The target was a TIGR00266 family protein, possibly a single domain of it.

Target sequence: MQGAGSLPPQLSGTGAARADEIDYRIVGNDMQFVEVELDPGESAIAEAGALMYKDAAVQMDTVFGDGSHDGQGGSSGGLMGKLLSAGKRVVTGESMFTTVFTHAGSGKAKVAFAAPYPGTVLALRLSEHGGRLICQKDSFLAGARGVSLGIAFQRKILTGLFGGEGFIMQKLEGDGWVFVHAGGTVVERDLAPGERIDVDTGCVVAYHASVDMDVRRIAGLKSMFFGGEGVFLATLTGPGKVWMQSLPFSRMAGRMLQAAPQAGGQQRGEGSVLGGLGRLLDGDNRF

Starting minibinder sequence: MTEEEVKALTEKYEIVADYPIDEDGDIVIINVLLDVYNEGTDESALDDLSEEQRKGIAKAVRKENKKEYGKNAKVNVEFKDGEEFDDD

Modelled complex:
């Protein structure tokens, strides 16, 4: 259906109507990853950089969220107008694109995905959760082709000419499997209608679309010492399920950046010790 | 106002932007809500901004979002006290 806009029509991503039926297994305890099994012609989509391993018969392509490739019509630094799924408009920022893995051979083939930090992989079938989940951008790992991704909302503090740190909540829509990574330990909570909890925004992993998330600013620069995630506090109001994480990636990354050397290895606590040990083993074992 | 003057405002104040994104047919609509605080406090600083400063911030916000989402996107800017700078 034509709108009044000037955007060219795109072929609908058929995945929003029905996702590929894939199989999977979750491997590990505190450092989990997911192995997906594909029949011929089936595909998985994944966050950039998530690939762990794949069978040779699985082809890998980097594409925008609906499997289409950008036609370059007036790109404004983003993926605007190029990301359509199931006939729905999906608006994304500059970081919304995926890698697609398609089994182009015969028999069954496997592809495995892992997040670059310790944690738990949640396997969630969208059809069992109302066809729509809201998920923190950093938590999406992978899903069946046909799952559509979009930005639900974002909030940030403006800096410079409007970069800045904040958070982005994505919407995951469709009927297929999605795999969401929770840093550290995952905790889930079923909220009754009107029941509220306050959660650090970095600790929010995902929630049912029926849950309301109201975000407020926490005053003071002390919250920024934790990688920016402590700048905002979320109040989540039921009804619906919420998944939370104990170790947000930005909190861990922020701690690592604070430990980065300024003068030398010995002044850094555990990182300096490990770095020094690694140099000794590597240098002494050169031959 | 120049971009450098707007940048200075983002360094003097803590400006919080909320970006709900909507659509009307093929047109992306971004309704930016801005709140302004004295740095490190919960104290509103909205009243400290002149009309010229608010216009400058709104113009810069519109420019950034049209760069990110395309020149055809509609970008409306509202300050939390209700003052609006809608995209025509």
């Amino acid at each position: 259906m034509q709108g009044a806009g000037s955007l060219p029509p795109q072929l609908s991503g058929t995945g929003a109507a029905r996702a590929d039926e894939i199989d999977y297994r979750i491997v590990g305890n505190d450092m989990q990853f997911v192995e997906v099994e594909l029949d011929p012609g089936e595909s998985a989509i994944a966050e950039a950089g998530a690939l762990m391993y794949k069978d040779a018969a699985v082809q890998m392509d980097t594409v925008f969220g609906d499997g289409s490739h950008d036609g370059q019509g007036g790109s404004s630094g983003g993926l605007m107008g190029k990301l359509l799924s199931a006939g729905k408009r999906v608006v994304t920022g500059e970081s919304m694109f995926t890698t697609v893995f398609t089994h182009a051979g015969s028999g069954k083939a496997k592809v495995a995905f892992a997040a670059p930090y310790p944690g738990t992989v949640l396997a969630l079938r969208l059809s069992e959760h109302g066809g729509r989940l809201i998920c923190q951008k950093d938590s999406f790992l992978a899903g069946a082709r046909g799952v559509s991704l979009g930005i639900a909302f974002q909030r940030k503090i403006l800096t410079g000419l409007f970069g800045g740190e904040g958070f982005i909540m994505q919407k995951l829509e469709g009927d297929g499997w999605v795999f969401v990574h929770a840093g550290g330990t995952v905790v889930e909570r079923d909220l009754a209608p009107g029941e509220r909890i306050d959660v650090d925004t970095g600790c929010v992993v995902a929630y049912h679309a029926s849950v309301d998330m109201d975000v407020r600013r926490i005053a003071g620069l002390k919250s920024m010492f934790f990688g920016g995630e402590g700048v905002f506090l979320a109040t989540l109001t039921g009804p619906g399920k919420v998944w939370m994480q104990s170790l947000p990636f930005s909190r861990m990354a922020g701690r690592m950046l604070q430990a980065a050397p300024q003068a030398g290895g010995q002044q850094r606590g555990e990182g300096s010790v490990l770095g020094g040990l690694g140099r000794l083993l590597d240098g002494d074992n050169r031959f | 106002m120049t971009e450098e003057e707007v940048k200075a405002l983002t360094e003097k104040y803590e400006i919080v932007a909320d970006y709900p994104i909507d659509e009307d047919g093929d047109i992306v609509i971004i309704n930016v809500l801005l709140d302004v605080y004295n740095e490190g406090t919960d104290e509103s600083a909205l009243d400290d901004l002149s009309e010229e400063q608010r216009k400058g911030i709104a113009k810069a916000v519109r420019k950034e979002n049209k760069k990110e989402y395309g020149k055809n996107a509609k970008v409306n800017v509202e300050f939390k006290d209700g003052e609006e700078f809608d995209d025509d």

The site centered on a target strand around Q154 to I157 and the following loop, which carried hydrophobic L158, L161 and F162. The binder's first strand paired with this stretch through backbone hydrogen bonds, its helices met the loop, and its acidic side chains formed salt bridges with target R155, K156 and R217.

All structures and binding changes here were computed, not measured. Each design was compared with the baseline, the best design up to that point.

## Design 1: positions 17 and 70

A to V at position 17 with G to N at position 70 was predicted to be unfavorable for binding. Binder A17 had made a backbone hydrogen bond with target K156 and touched L158, whereas binder G70, in a loop, had no lasting contact. The variant could not be placed reliably, and neither substitution could be singled out.

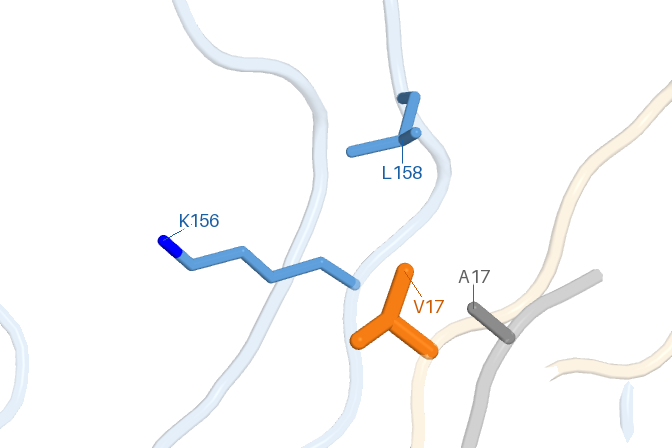
A to V at position 17 near target K156 and L158, with the old side chain gray, the new one orange and target residues blue. In every panel, a dashed line is a polar contact in that particular model; the description keeps to bonds found in a majority of the models.

## Design 2: position 17

The predicted outcome for A to T at position 17 was a loss against the baseline. Again no dependable pose emerged. Threonine and valine both branch next to the backbone, which usually suits strands, so the trouble may have been limited room beside target L158.

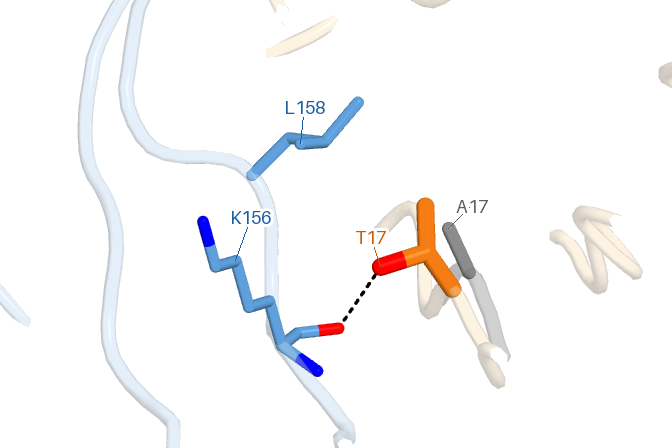
A to T at position 17, with target K156 and L158.

## Design 3: positions 18 and 40

Introducing D to E at position 18 and G to M at position 40 was predicted to lower binding. Binder D18 had formed a salt bridge with target R155, while loop residue G40 grazed target R217, A219 and G220. Glutamate preserved the charge and methionine added bulk, but the pose was too uncertain to explain the loss.

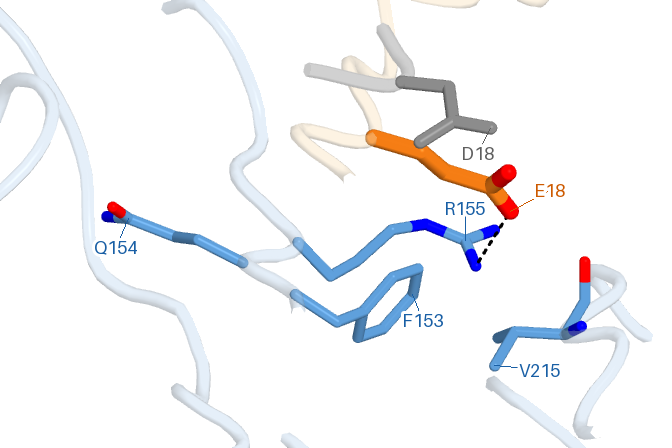
D to E at position 18, with target F153, R155 and V215.

## Design 4: positions 7 and 69

K to R at position 7 with Y to T at position 69 was predicted to destabilize the complex. These helical binder residues had touched target G160 and brushed target T92, I151 and Q154, respectively. Without a reliable pose, the cause remained unclear.

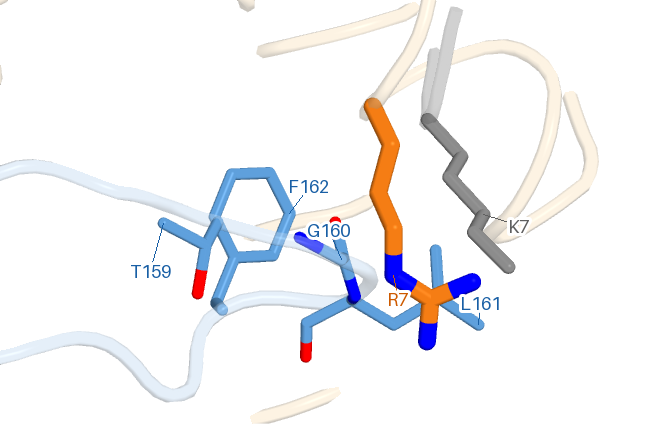
K to R at position 7, overlaid on the earlier pose, with target G160, L161 and F162.

## Design 5: position 18

D to Y at position 18 had a strongly favorable predicted effect and became the baseline. Tyrosine gave up the salt bridge but stayed against target R155 and reached F153 and V215. Covering these hydrophobic neighbors with a ring probably outweighed an exposed charge pair. The pose shifted, and binder I21 extended the strand pairing with a backbone hydrogen bond to target A152.

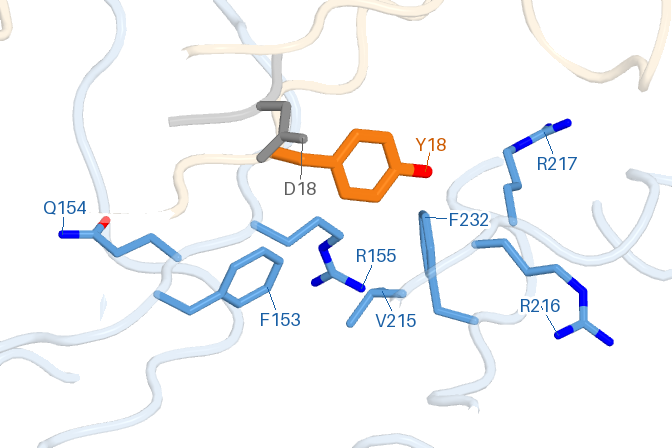
D to Y at position 18, with target F153, R155 and V215.

## Design 6: positions 20 and 21

Against the new baseline, P to I at position 20 with I to F at position 21 was a predicted gain, and both were carried forward. Binder I20 touched target F153, as proline had. Binder F21 kept the contact with target I151 and the hydrogen bond to A152, while spreading over A152 and F153. Wider hydrophobic coverage may have helped, as may removing proline from a strand, but the effects were not separated.

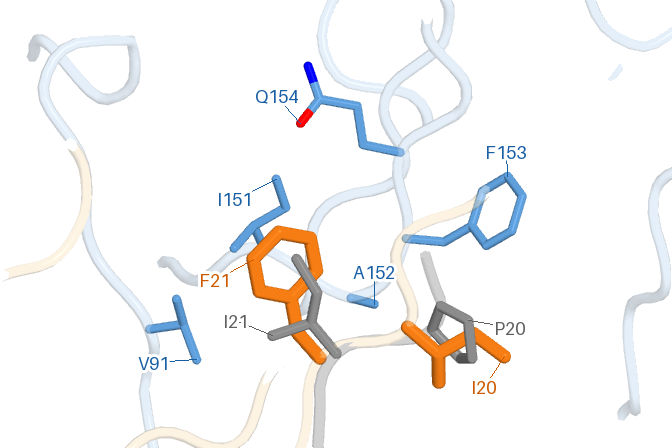
P to I at position 20 and I to F at position 21, with target I151, A152 and F153.

## Design 7: positions 23 and 64

Introducing E to Y at position 23 and E to H at position 64 was predicted to raise binding, and both entered the baseline. Binder E23 had only grazed target K88, whereas tyrosine lay against target V91 and K171 and hydrogen-bonded to the I151 backbone. In the second helix, binder H64 traded a salt bridge with target K156 for contact with F162 and a hydrogen bond to its backbone. Both rings offered a flat surface and a polar group, so either could have contributed.

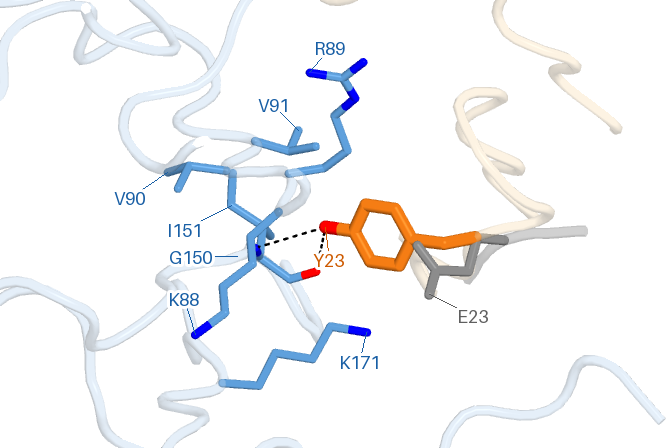
E to Y at position 23, with target V91, I151 and K171.

## Design 8: positions 10 and 22

T to E at position 10 with D to S at position 22 was predicted to destabilize the complex greatly. Binder T10 had rested against target L158, while binder D22 had no persistent partner. A charge beside leucine could have been costly, but the variant gave no trustworthy pose to support that idea.

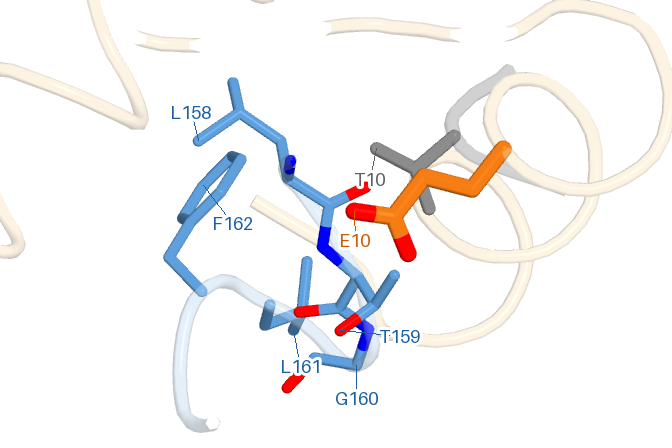
T to E at position 10, overlaid on the earlier pose, with target L158, L161 and F162.

## Design 9: positions 3 and 60

The predicted effect of E to L at position 3 with A to N at position 60 was unfavorable. Binder L3 touched target L161, as glutamate had, but binder N60 mostly lost alanine's contact with target F162. The pose shifted and binder H64 lost its hydrogen bond. A polar amide may have suited the phenyl ring poorly, although it was not tested alone.

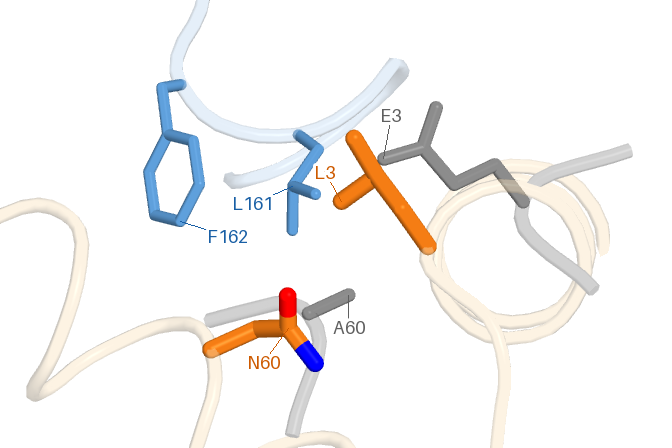
E to L at position 3 and A to N at position 60, with target L161 and F162.

## Design 10: position 17

A to I at position 17 was a large predicted loss relative to the baseline. Isoleucine kept alanine's interactions and added side-chain contact with target K156. However, binder E14 and V16 lost touch with target I157, and binder A60 with target F162. Like valine and threonine, it was probably too bulky, gaining local contact at its neighbors' expense.

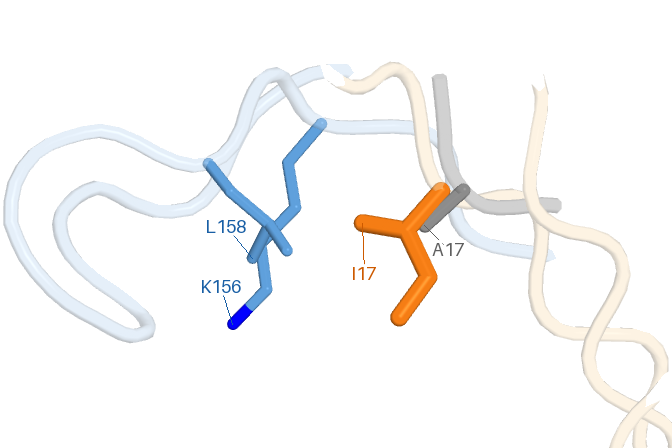
A to I at position 17, with target K156 and L158.

## Design 11: positions 21 and 23

Introducing F to I at position 21 and Y to T at position 23 was predicted to lower binding sharply. Binder I21 kept its backbone hydrogen bond, but its side chain reached only target I151. Binder T23 scarcely met target V91 and K171 and lacked tyrosine's hydrogen bond. The pose shifted, suggesting that the smaller pair covered too little of this patch.

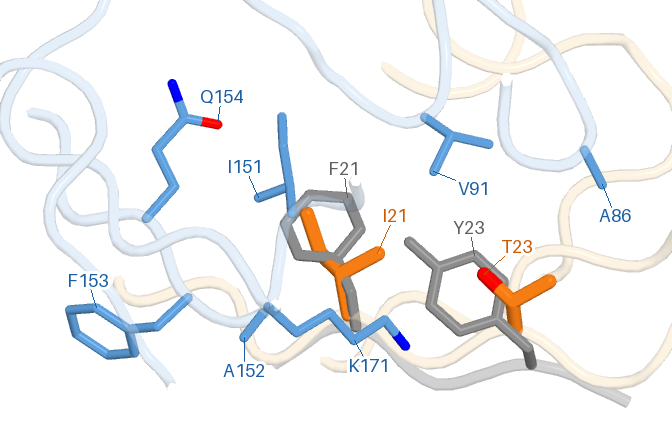
F to I at position 21 and Y to T at position 23, with target V91, I151, F153 and K171.

## Design 12: position 23

Y to I at position 23 was predicted to destabilize the complex severely. Isoleucine held none of tyrosine's contacts, the pose moved, and binder F21 lost its side-chain contact with target A152. Hydrophobicity alone seemed insufficient here, and tyrosine's reach and hydroxyl probably mattered.

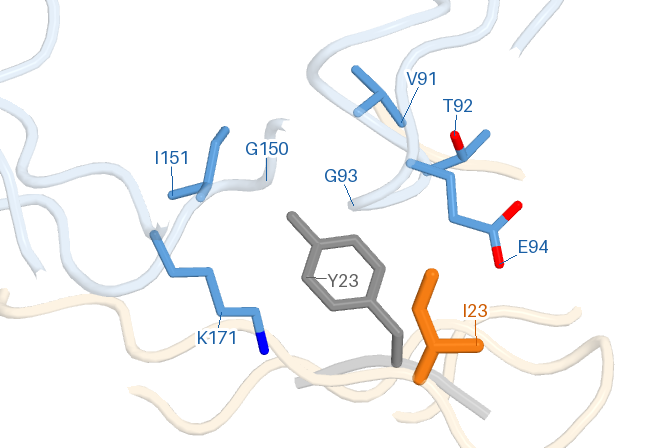
Y to I at position 23, with target V91, I151 and K171.

## Design 13: positions 19 and 22

Y to F at position 19 with D to Q at position 22 was predicted to be very unfavorable. Binder Y19 had paired with the target Q154 backbone and touched Q154 and K156. In a different pose, F19 paired with target R217 and touched M224, while the previously unengaged position 22 grazed target D214. The old contacts did not explain why such modest changes relocated the binder.

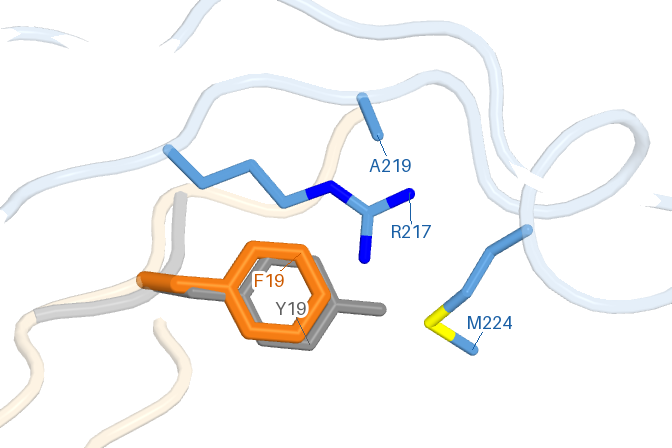
Y to F at position 19, with the old binder overlaid on the new pose beside target R217, A219 and M224.

## Design 14: positions 26 and 64

Compared with the baseline, D to E at position 26 with H to W at position 64 was a large predicted loss. Binder loop position 26 had no stable target contact either way. Tryptophan lost histidine's hold on target F162, and in the shifted pose binder A60 lost that contact too. The larger ring may not have fitted, though the accompanying substitution left this uncertain.

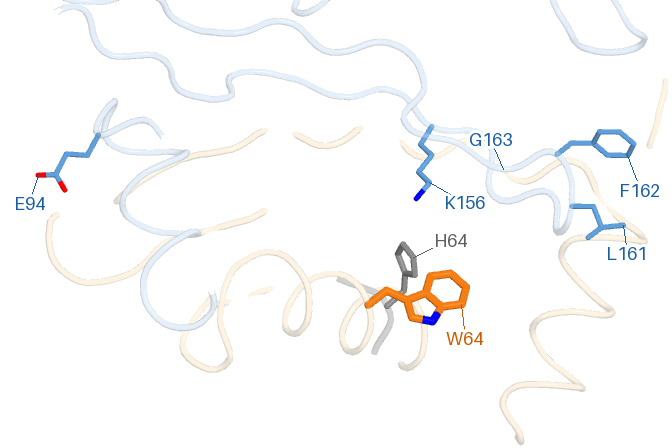
H to W at position 64, with target K156, L161 and F162.

## Design 15: position 64

Introducing H to K at position 64 was predicted to lower binding. Lysine still touched target F162 but made no hydrogen bond to its backbone. This suggested that histidine's compact ring positioned a hydrogen-bonding group better than glutamate, tryptophan or lysine did.

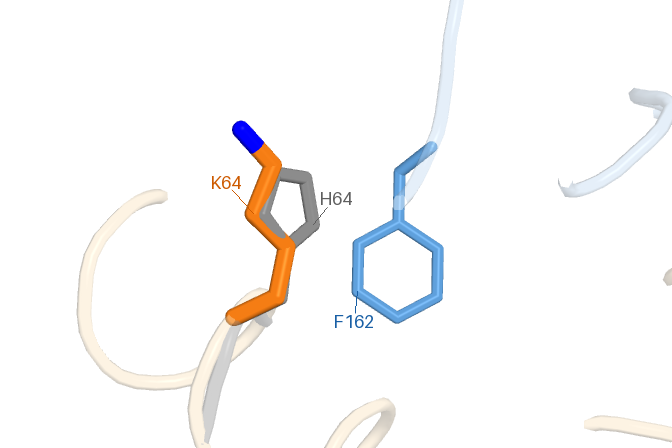
H to K at position 64, with the old binder overlaid on the new pose beside target F162.

## Design 16: positions 16 and 23

V to N at position 16 with Y to W at position 23 was predicted to destabilize the complex greatly. Binder V16 had nestled against target R155, I157 and F232, whereas asparagine only skimmed target A219 and G220. In the shifted pose, binder W23 lay by target R155 and I157, away from tyrosine's site. Either the lost hydrophobic contact or the larger ring could have displaced the strand.

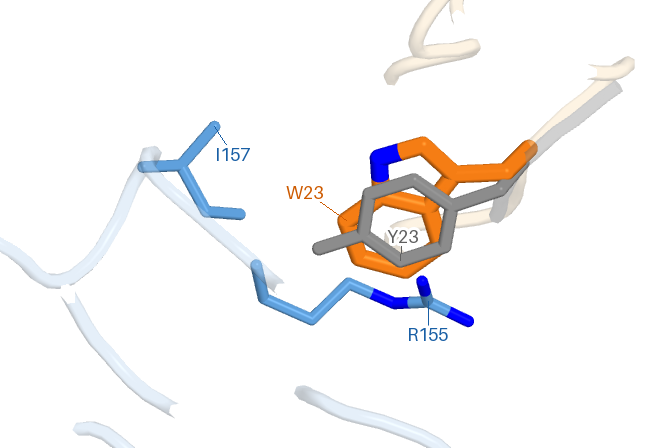
Y to W at position 23, with the old binder overlaid on the new pose beside target R155 and I157.

## Design 17: positions 14 and 28

The predicted effect of E to K at position 14 with V to N at position 28 was unfavorable. Binder E14 had formed salt bridges with target R217 and K222. Lysine instead put a positive charge near R217, while hydrogen-bonding to the target G228 backbone. Binder N28 touched target V90 and bonded to the backbone of V91, which valine had only brushed. The pose shifted, and binder Y23, T41 and H64 lost hydrogen bonds. Charge repulsion was a plausible but unisolated cause.

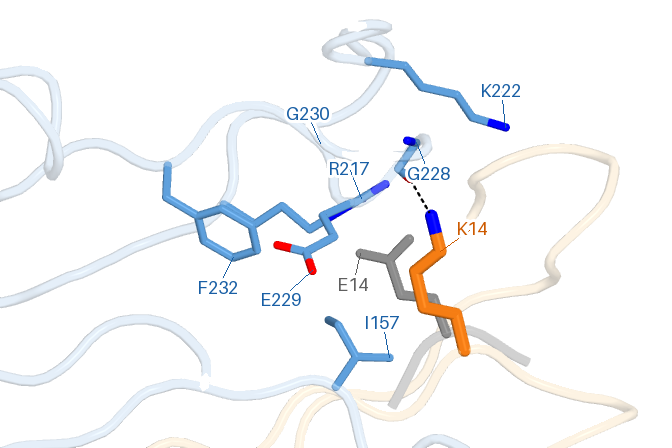
E to K at position 14, with target R217, K222 and G228.

## What the predictions favored

Design 7 was the best overall, with a confidently modelled interface and far better predicted binding than the start. It carried Y18, I20, F21, Y23 and H64.

Final sequence: MTEEEVKALTEKYEIVAYYIFDYDGDIVIINVLLDVYNEGTDESALDDLSEEQRKGIAKAVRKHNKKEYGKNAKVNVEFKDGEEFDDD

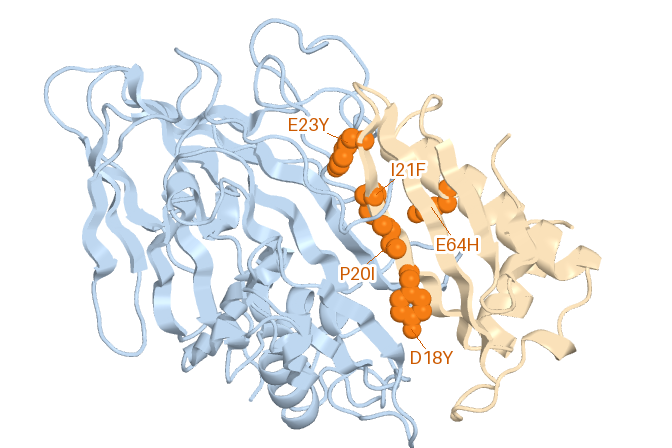
The final complex, with the target pale blue, the binder pale orange and side chains that differ from the start as orange spheres.

The predictions favored a binder strand whose positions 15, 17, 19 and 21 paired with the backbone of target L158, K156, Q154 and A152. Aromatic side chains along it suited the target surface: Y18 over F153, R155 and V215, F21 over I151 to F153, and Y23 between V91 and K171. Binder H64 supplied a compact hydrogen-bonding ring at target F162, and position 17 did best as alanine. Paired substitutions more tentatively supported keeping binder T10, V16, Y19 and A60, along with acidic E14 facing target R217 and K222.

The predictions argued against branched bulk at position 17, shorter side chains at 23 and lysine at 64. Less certainly, they disfavored tryptophan at 23 or 64, polar replacements at 16 or 60, and charge at 10 or its reversal at 14.